The target was a DUF1266 domain-containing protein from Bdellovibrio. Its site was largely helical, with aromatic and aliphatic surfaces set among charged side chains, many of them acidic, and loops offering exposed backbone.

Target sequence: MQRILPETDLEKKLMSLGAPFIEENQVLDELFQVVGSDLVDGAELAPETREQILDEIGEYFFRLDMNYGPEIKLDCLGILEEFWGVSDRESCQKTLENIRTQGHRTKFNVLRSALPSDGSIDAVSMEKFRQIFRFDLEEDQELQMSDADYSKLALWVQRTNKYLKEPGILAWDASRYIHLVRLSFVAGHLSDIQAWSEILKLAPIVEGRFDNWMDFSQSFLIGRTFWSGADDPRVKAICEKLLGHPASPWQFISWS

Starting minibinder, 63 residues: MKKLDFDRIGQLVRFNNFKGIDDVDDIADFVIEKLEKASGEDLSSDEIRERIKEIIERPMYGF

The predicted pose of the binder on its target:
């Protein structure tokens, strides 16, 4: 029998890191129809009731299979191969290791450290930033960014200092790591045992790195914008909902 | 059917986004033009265009 649900508090917390990818399917309102009658504004829940609600949250947010049927397996295979370069267990494990050791945060951190923290930008700092960021579409010189484009990006990176704590955009890498494990499980590249093993490898990377879900959320949103090149109000709304909705896993799982 | 280069599509979309271009049709036109130039293939079909627009509009890939 496959193990689809987490068994420990640590596993539940690690699965909570992937909540934005699950809420993209707008599951909180459906979950609230199931548990909403037990949720009272501001009231303390009895331990038994709290555990029952957390079990139900798990059915929506913590399953390895994300409740996907067999028709979705083909979609997961396609997404993994076409977007992630993942076509088997070996490429899956290699990609997961890369996210654990580097991710998108490594380049972001080098860019962030290339700029003065005091908001100043001089020609030396800008040239260093440009060399690190370089949008290098090898054979097409028409795709070069202007000096003005690079200035906007450098200012954007500096402005993130207001919102990011020491971990930078680690939450983006952590969240997408959990999602990649789930996609790989649904696609059949990982067994349940392998999937939980890969999930647990994230623990030492995120342990103690965030104080609260607001800090995690800022780290996630800025990381996503760094990856995509643009803010997306839909993703911001997902995070705001996870932060505020009474049935959200982020209400029940603490960073402690 | 031709295999789309999703890594390249992602790069081209990010290029437009970093320049502040966010119109989905304009980005799709740009992407198709650059892919055709690189491959020599005709990629002007409605099916390919809609697939590219889906990539532009999906918020949560993360690759």
């Amino acid at each position: 029998m496959q193990r689809i649900l987490p068994e420990t508090d640590l596993e539940k917390k690690l699965m909570s890191l992937g909540a934005p990818f699950i809420e993209e399917n707008q599951v909180l309102d459906e979950l609230f129809q199931v548990v909403g009658s037990d949720l009272v504004d501001g009231a303390e829940l009895a331990p038994e009731t709290r555990e029952q609600i957390l079990d139900e949250i798990g059915e929506y947010f913590f399953r390895l299979d994300m409740n996907y049927g067999p028709e979705i397996k083909l979609d997961c295979l396609g997404i993994l191969e076409e977007f992630w370069g993942v076509s088997d267990r070996e490429s899956c494990q290699k990609t997961l290791e890369n996210i654990r050791t580097q991710g998108h945060r490594t380049k972001f951190n080098v860019l962030r450290s290339a700029l003065p923290s005091d908001g100043s930008i001089d020609a030396v700092s800008m040239e260093k930033f440009r060399q690190i960021f370089r949008f290098d579409l090898e054979e097409d010189q028409e795709l070069q960014m202007s000096d003005a484009d690079y200035s906007k990006l450098a200012l954007w990176v500096q402005r993130t200092n207001k919102y990011l704590k020491e971990p930078g955009i680690l939450a983006w890498d952590a969240s997408r790591y959990i999602h990649l494990v789930r996609l790989s499980f649904v696609a059949g590249h990982l067994s349940d045992i392998q999937a939980w093993s890969e999930i647990l490898k994230l623990a030492p990377i995120v342990e103690g790195r965030f104080d609260n879900w607001m800090d995690f959320s800022q780290s996630f949103l800025i990381g996503r914008t760094f990856w995509s090149g643009a803010d997306d109000p839909r993703v911001k709304a997902i995070c705001e909902k996870l932060l505020g909705h009474p049935a959200s896993p982020w209400q029940f799982i603490s960073w402690s | 059917m031709k295999k789309l280069d999703f890594d390249r599509i992602g790069q081209l979309v990010r290029f437009n986004n970093f320049k502040g271009i966010d119109d989905v049709d304009d980005i799709a036109d740009f992407v198709i033009e650059k892919l055709e130039k690189a491959s020599g293939e005709d990629l002007s079909s409605d099916e390919i265009r809609e697939r590219i627009k889906e990539i532009i509009e999906r918020p949560m890939y993360g690759f």

The binder's first helix lay across the site, from target Phe83 to a hydrophobic patch around Leu143 and Met145. Its second and third helices supplied salt bridges, and its C-terminal loop set Met60 against target Pro20, Phe21, Glu24, Phe220 and Val235. All structures and binding effects described here, however plausible, were computed rather than measured.

In the first step, the complex bearing Phe6Val, Arg14Phe and Tyr61Lys was predicted to be about as tight as the starting one. Binder Val6 stayed on target Phe83, Phe14 lay against target Phe133, Ser228 and Gly229, and residue 61 moved from target Phe83 to Trp227. Gains and losses may have cancelled, and the starting design was kept.

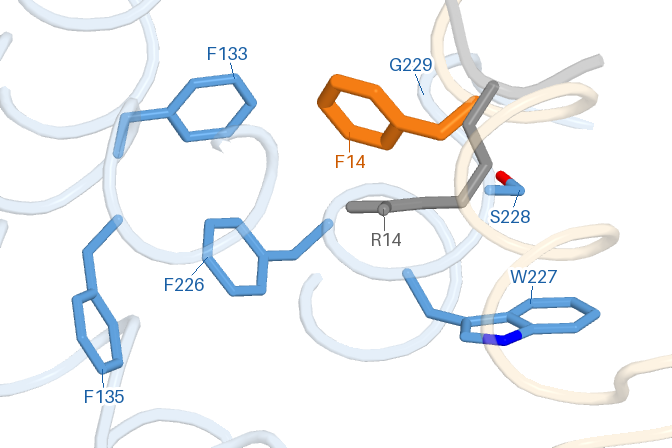
Arg14Phe, with the old side chain gray, the new one orange, and target residues including Phe133 and Ser228 blue. These views use one predicted model apiece and draw its polar contacts as dashes; the text counts only contacts that most of the models share.

In this binder, Phe30Val, Lys37Asn and Pro59Val reduced predicted binding. The original residues had provided, respectively, packing against target Leu143, a salt bridge to Glu142, and contacts with Glu24, Arg224 and Arg234. The variant could not be placed reliably, leaving the cause unresolved.

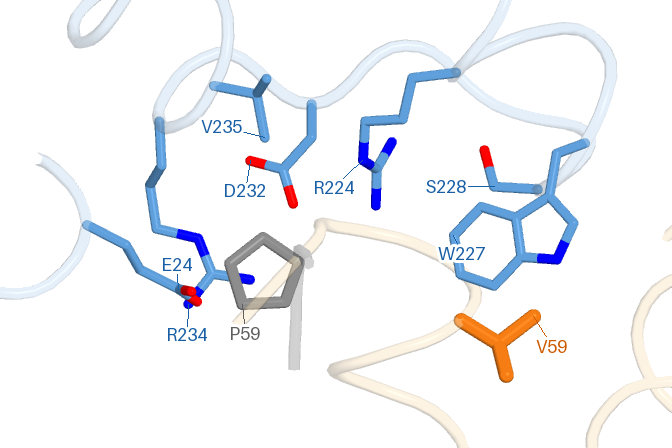
Pro59Val laid onto the earlier pose, near target Glu24, Arg224 and Arg234.

The next step combined Phe6Val, Gly10Phe and Phe18Ile, which greatly improved modelled binding. Binder Gly10 had made no steady contact, whereas Phe10 rested against target Trp227. Val6 preserved the contacts with target Glu82 and Phe83, and Ile18 remained beside target Met145 and Leu153. The added aromatic packing was a plausible source of the gain, although this step did not isolate it. All three substitutions were carried forward.

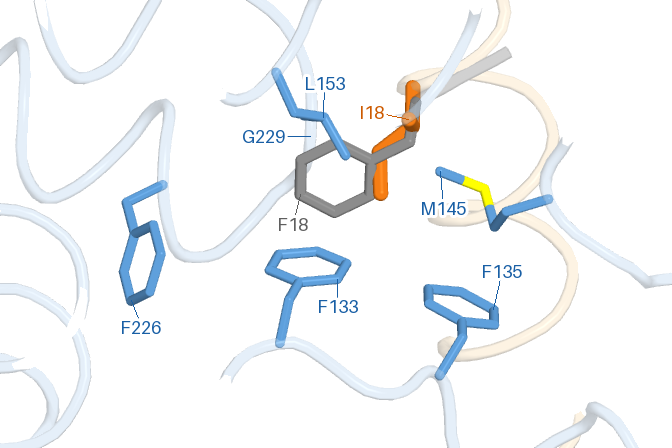
Phe18Ile among target Phe133, Phe135, Met145 and Leu153.

With Arg8Lys and Gly62Lys, the complex was expected to be far looser than with the best design so far. Binder residue 8 traded packing on target Leu137 for a salt bridge to Asp136. Residue 62 lost its backbone hydrogen bond to target Arg176, and neighbouring binder Phe63 let go of target Phe83 and His104. A long cationic side chain may have suited this stretch of loop poorly.

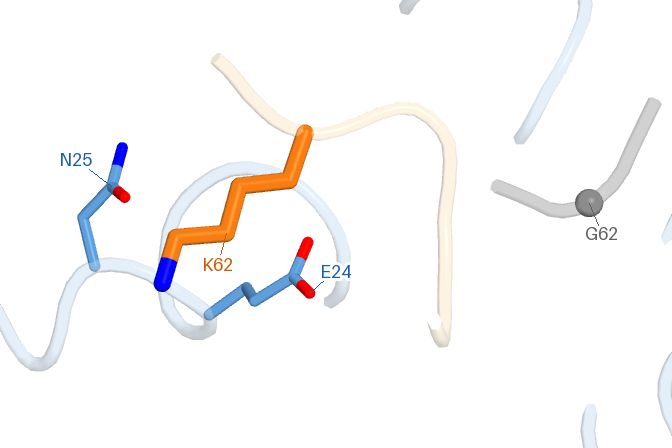
Gly62Lys near target Glu24 and Asn25, with the old binder laid onto the new pose.

On its own, Gly62Arg weakened computed binding. The arginine reached target Ile79, but the backbone bonds to target Arg176 and His104 again disappeared. Glycine, having no side chain, probably allowed a close approach or a backbone conformation that larger residues could not.

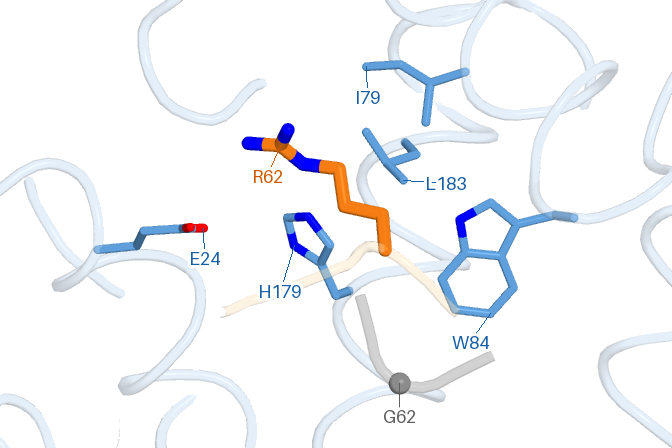
Gly62Arg near target Ile79 and Trp84, with the old binder laid onto the new pose.

Consider Arg8Tyr, Gln11Trp and Met60Tyr, which sharply worsened predicted binding. Binder Arg8 and Gln11 had lain by target Leu137, and Met60 among target Phe21, Phe220 and Val235. A rigid ring might not fit where flexible methionine had, but no dependable model of the complex emerged to support that reading.

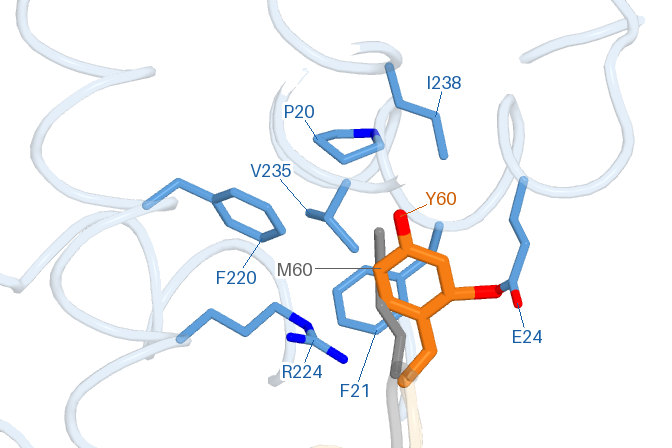
Met60Tyr with target Pro20, Phe21, Phe220 and Val235.

The complex bearing Asn17Leu and Pro59Tyr was predicted to be much looser, and its geometry was uncertain. Binder Asn17 had rested on target Gly229 and Ala230, while Pro59 had made a backbone hydrogen bond to target Arg224. Proline restricts backbone rotation, so replacing it may have unsettled the loop.

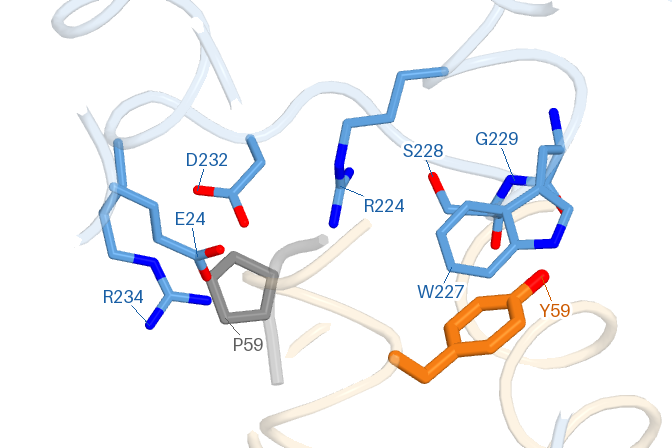
Pro59Tyr laid onto the earlier pose, near target Glu24, Arg224 and Arg234.

Together, Val6Phe, Phe15Ser and Pro59Trp greatly reduced modelled binding and left the binder without a clear placement. Phe6 merely restored a starting residue. Likelier causes were the loss of the proline and the removal of the Phe15 ring from target Phe135, Leu143 and Met145, a greasy surface ill suited to serine.

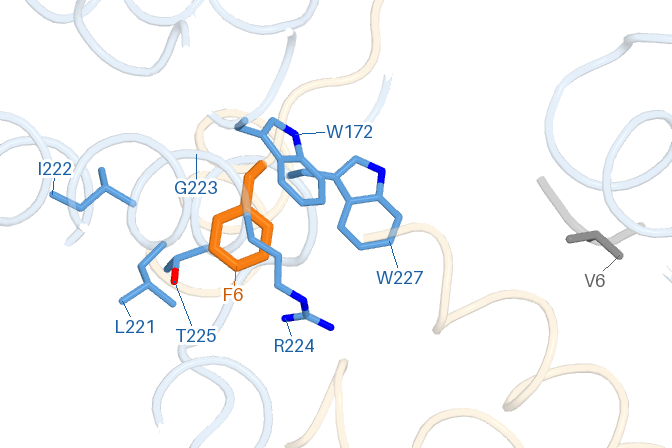
Val6Phe laid onto the earlier pose, with target Trp172, Arg224 and Trp227.

Next came Ile55Met, Pro59Trp and Phe63Gly, which made predicted binding far worse. Binder Ile55 and Phe63 had shared target Phe83, with Phe63 also reaching target Trp84 and Trp227. Removing proline and adding glycine could have left the loop too mobile, though the structure was too uncertain to tell.

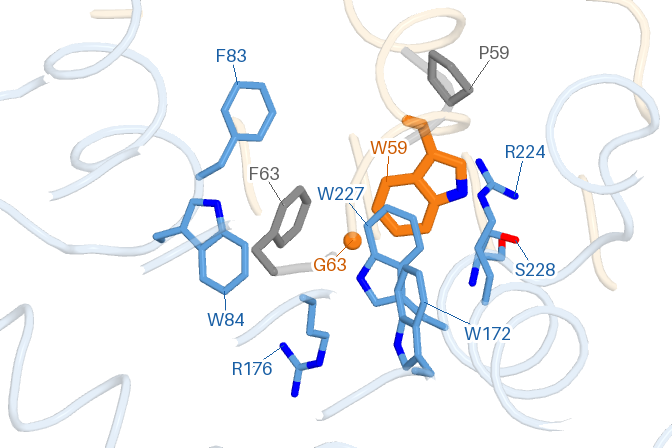
Pro59Trp and Phe63Gly laid onto the earlier pose, with target Phe83, Trp84 and Trp227.

With Phe10Ile alone, the complex was computed to be far looser than with the best design so far. The binder adopted a different pose, in which residue 10 met target Met214 instead of Trp227. Hydrophobicity was apparently not enough here, and a flat ring probably covered surface that the shorter, branched isoleucine could not.

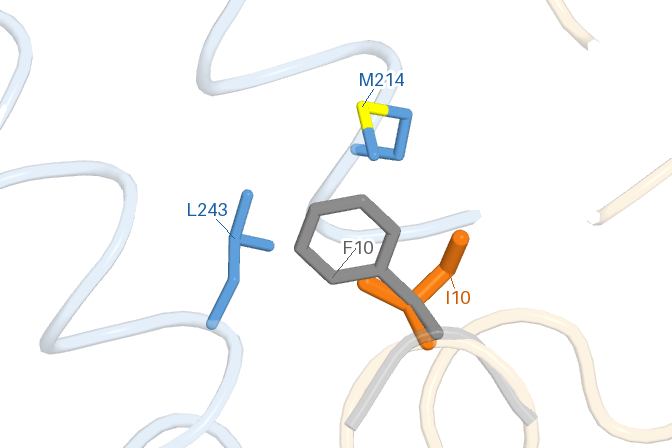
Phe10Ile near target Met214 and Leu243, with the old binder laid onto the new pose.

At the binder's C-terminus, Phe63Thr boosted predicted binding. Threonine kept the packing against target Phe83 and Trp84 but gave up Trp227 and, in this model, the backbone bond to target His104. Binder Phe10 meanwhile gained contact with target Phe83. The smaller residue may have eased crowding among the rings, though the contacts did not fully explain the gain. Thr63 was carried forward.

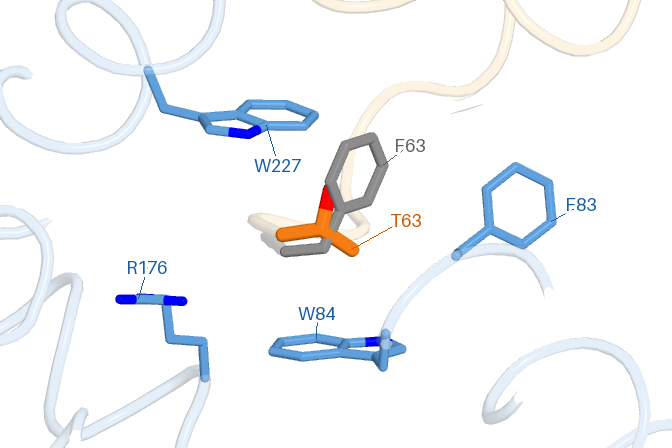
Phe63Thr beside target Phe83, Trp84, Arg176 and Trp227.

Consider Asn17Gln, Ile55Tyr and Gly62Asp, which severely worsened modelled binding and yielded no trustworthy pose. Binder Asn17 had hydrogen-bonded to the backbone of target Ser228, Ile55 had touched target Phe83, and the Gly62 backbone had engaged target Arg176. Each replacement was larger, and any could have disturbed the fit.

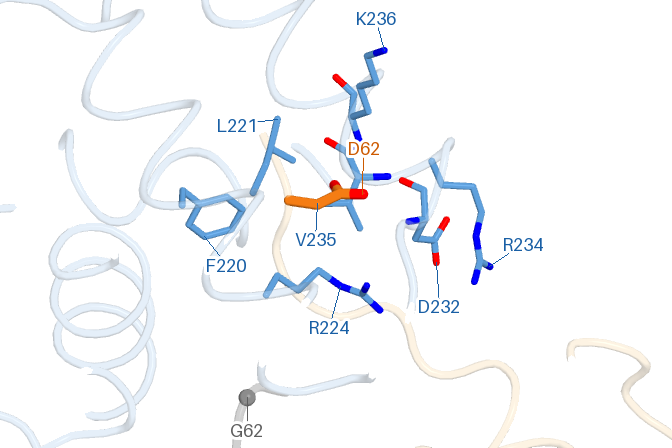
Gly62Asp laid onto the earlier pose, with target Arg224, Asp232 and Arg234.

The complex bearing Gln11Ala, Phe15Trp and Gly62Asp was expected to be much looser, with no reliable arrangement. Binder Gln11 had only grazed target Asp136 and Leu137. Suspicion therefore fell more on the lost glycine, or on the bulk of tryptophan where Phe15 had fitted against target Leu143, Gln144 and Met145.

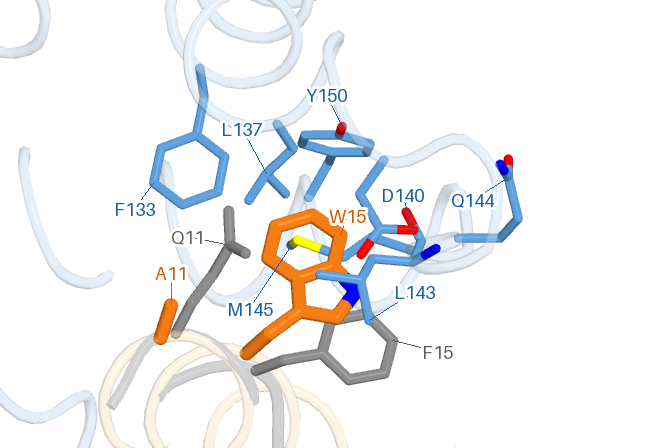
Phe15Trp and Gln11Ala laid onto the earlier pose, near target Leu137, Leu143 and Met145.

In this binder, Ile18Leu did not appreciably alter predicted binding. Leucine kept contact with target Phe133 and exchanged Met145 for Leu153 and Gly229. The patch seemed to accept either aliphatic shape, and Ile18 was retained.

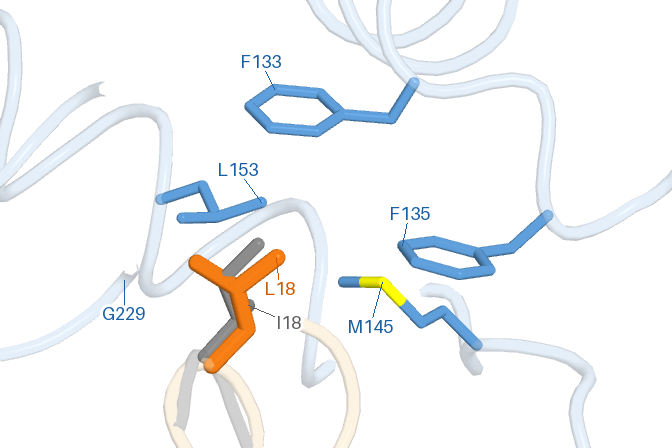
Ile18Leu among target Phe133, Met145, Leu153 and Gly229.

The following step brought Phe10Tyr, Asn17Phe and Arg58Gln, which worsened computed binding. Binder Tyr10 met target Trp227 rather than Phe83, while Gln58 reached target Phe83 and made a backbone bond to Arg224. Phe17 found target Trp156 and Thr225 but lacked the asparagine's hydrogen bond to Ser228. Binder Leu12, Arg14 and Ile18 each lost packing, suggesting that the new contacts came at a cost along the first helix.

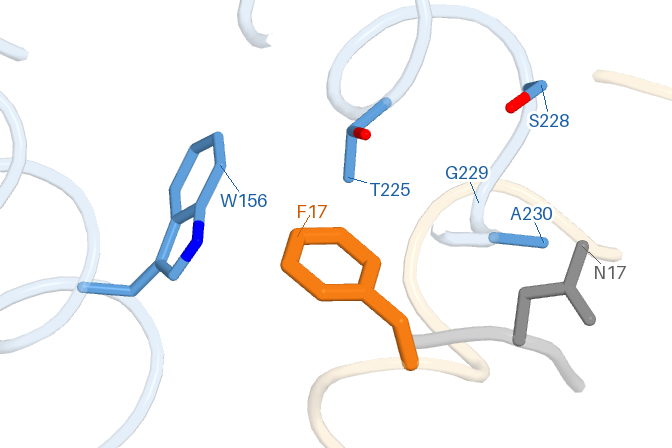
Asn17Phe near target Trp156, Thr225, Ser228 and Gly229.

With Arg8Lys and Pro59Tyr, the complex was predicted to be far looser. The salt bridge from binder residue 8 moved from target Asp140 to Glu138, and Tyr59 left the proline's partners for target Trp227 and Ser228. The pose shifted, drawing binder Leu12 and Phe15 off target Leu143. New hydrogen bonds from binder Gln11 apparently did not compensate.

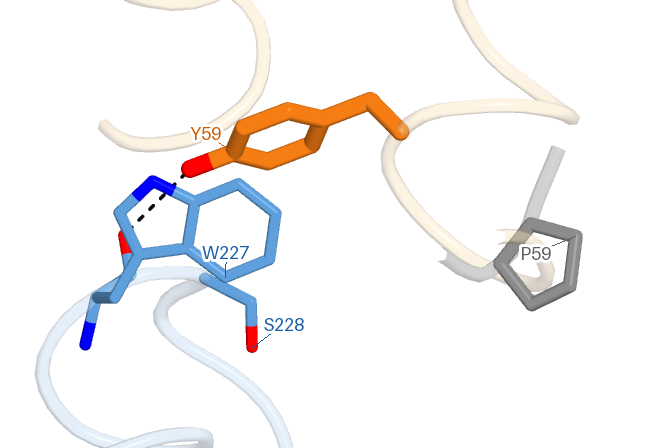
Pro59Tyr beside target Trp227 and Ser228, with the old binder laid onto the new pose.

Together, Asp7Lys and Arg58Tyr strengthened modelled binding. Binder Arg58 had only brushed target Arg224 and Arg234, whereas Tyr58 lay against target Glu24 and hydrogen-bonded to it. Removing a positive charge near those arginines may also have helped. Asp7 had skimmed target Phe83 and Lys7 had no steady partner, though a longer-range electrostatic contribution could not be excluded. Both substitutions were carried forward.

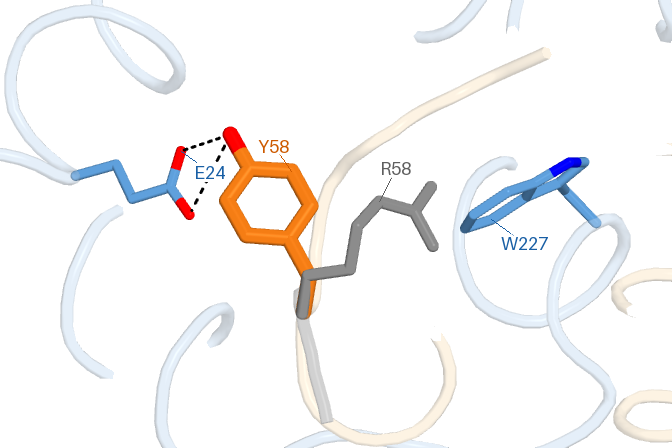
Arg58Tyr with target Glu24 and Trp227.

Consider Lys34Gln and Thr63Phe, which left predicted binding about the same. Binder Gln34 lost the salt bridge to target Glu142, while Phe63 regained target Trp227. The effects may have offset each other, or both may have been small in this background. Neither substitution was kept.

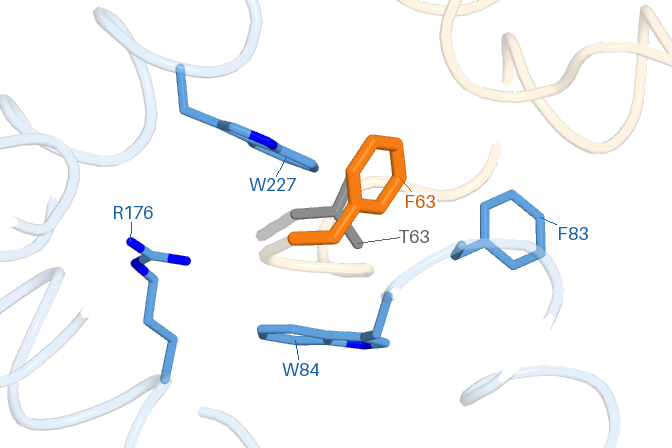
Thr63Phe beside target Phe83, Trp84, Arg176 and Trp227.

The best design overall carried Phe6Val, Asp7Lys, Gly10Phe, Phe18Ile, Arg58Tyr and Phe63Thr, and was predicted to bind far better than the starting one.

Final sequence: MKKLDVKRIFQLVRFNNIKGIDDVDDIADFVIEKLEKASGEDLSSDEIRERIKEIIEYPMYGT

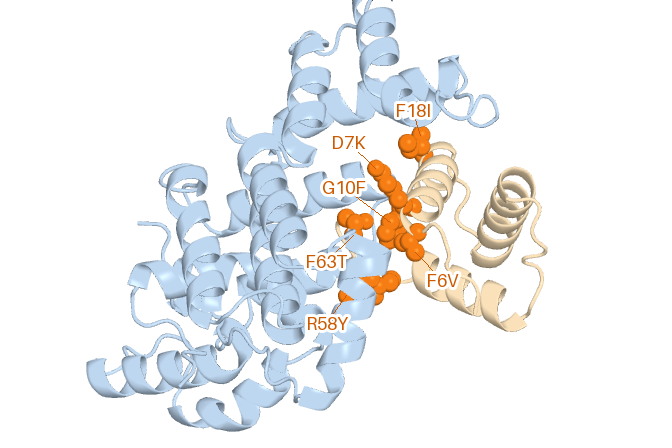
The whole final complex, with the target pale blue, the binder pale orange and the side chains that differ from the start as orange spheres.

The predictions favored a binder that held this target through its first helix and its C-terminal loop. On the helix, they favored phenylalanine at position 10 near target Trp227 and Phe83, and either isoleucine or leucine at 18 beside target Phe133. In the loop, they favored glycine at 62, with its backbone bonded to target Arg176, and tyrosine at 58 against target Glu24, although that tyrosine was tested only with Lys7. Threonine sufficed at 63 and was preferred to phenylalanine in the one direct comparison.

The best models also kept binder Phe15 on target Leu143 and Met145, Asn17 on the backbone of target Ser228, Ile55 on target Phe83, Pro59 by target Arg224 and Arg234, and Met60 against target Phe21 and Phe220. These residues were changed only in combinations, so their individual importance remained an inference. Around them, binder Lys3, Lys19, Lys34 and Arg51 paired with target Glu81, Asp149, Glu142 and Glu82. The predictions argued most clearly against isoleucine at 10, a charged side chain at 62, and combinations that replaced Pro59.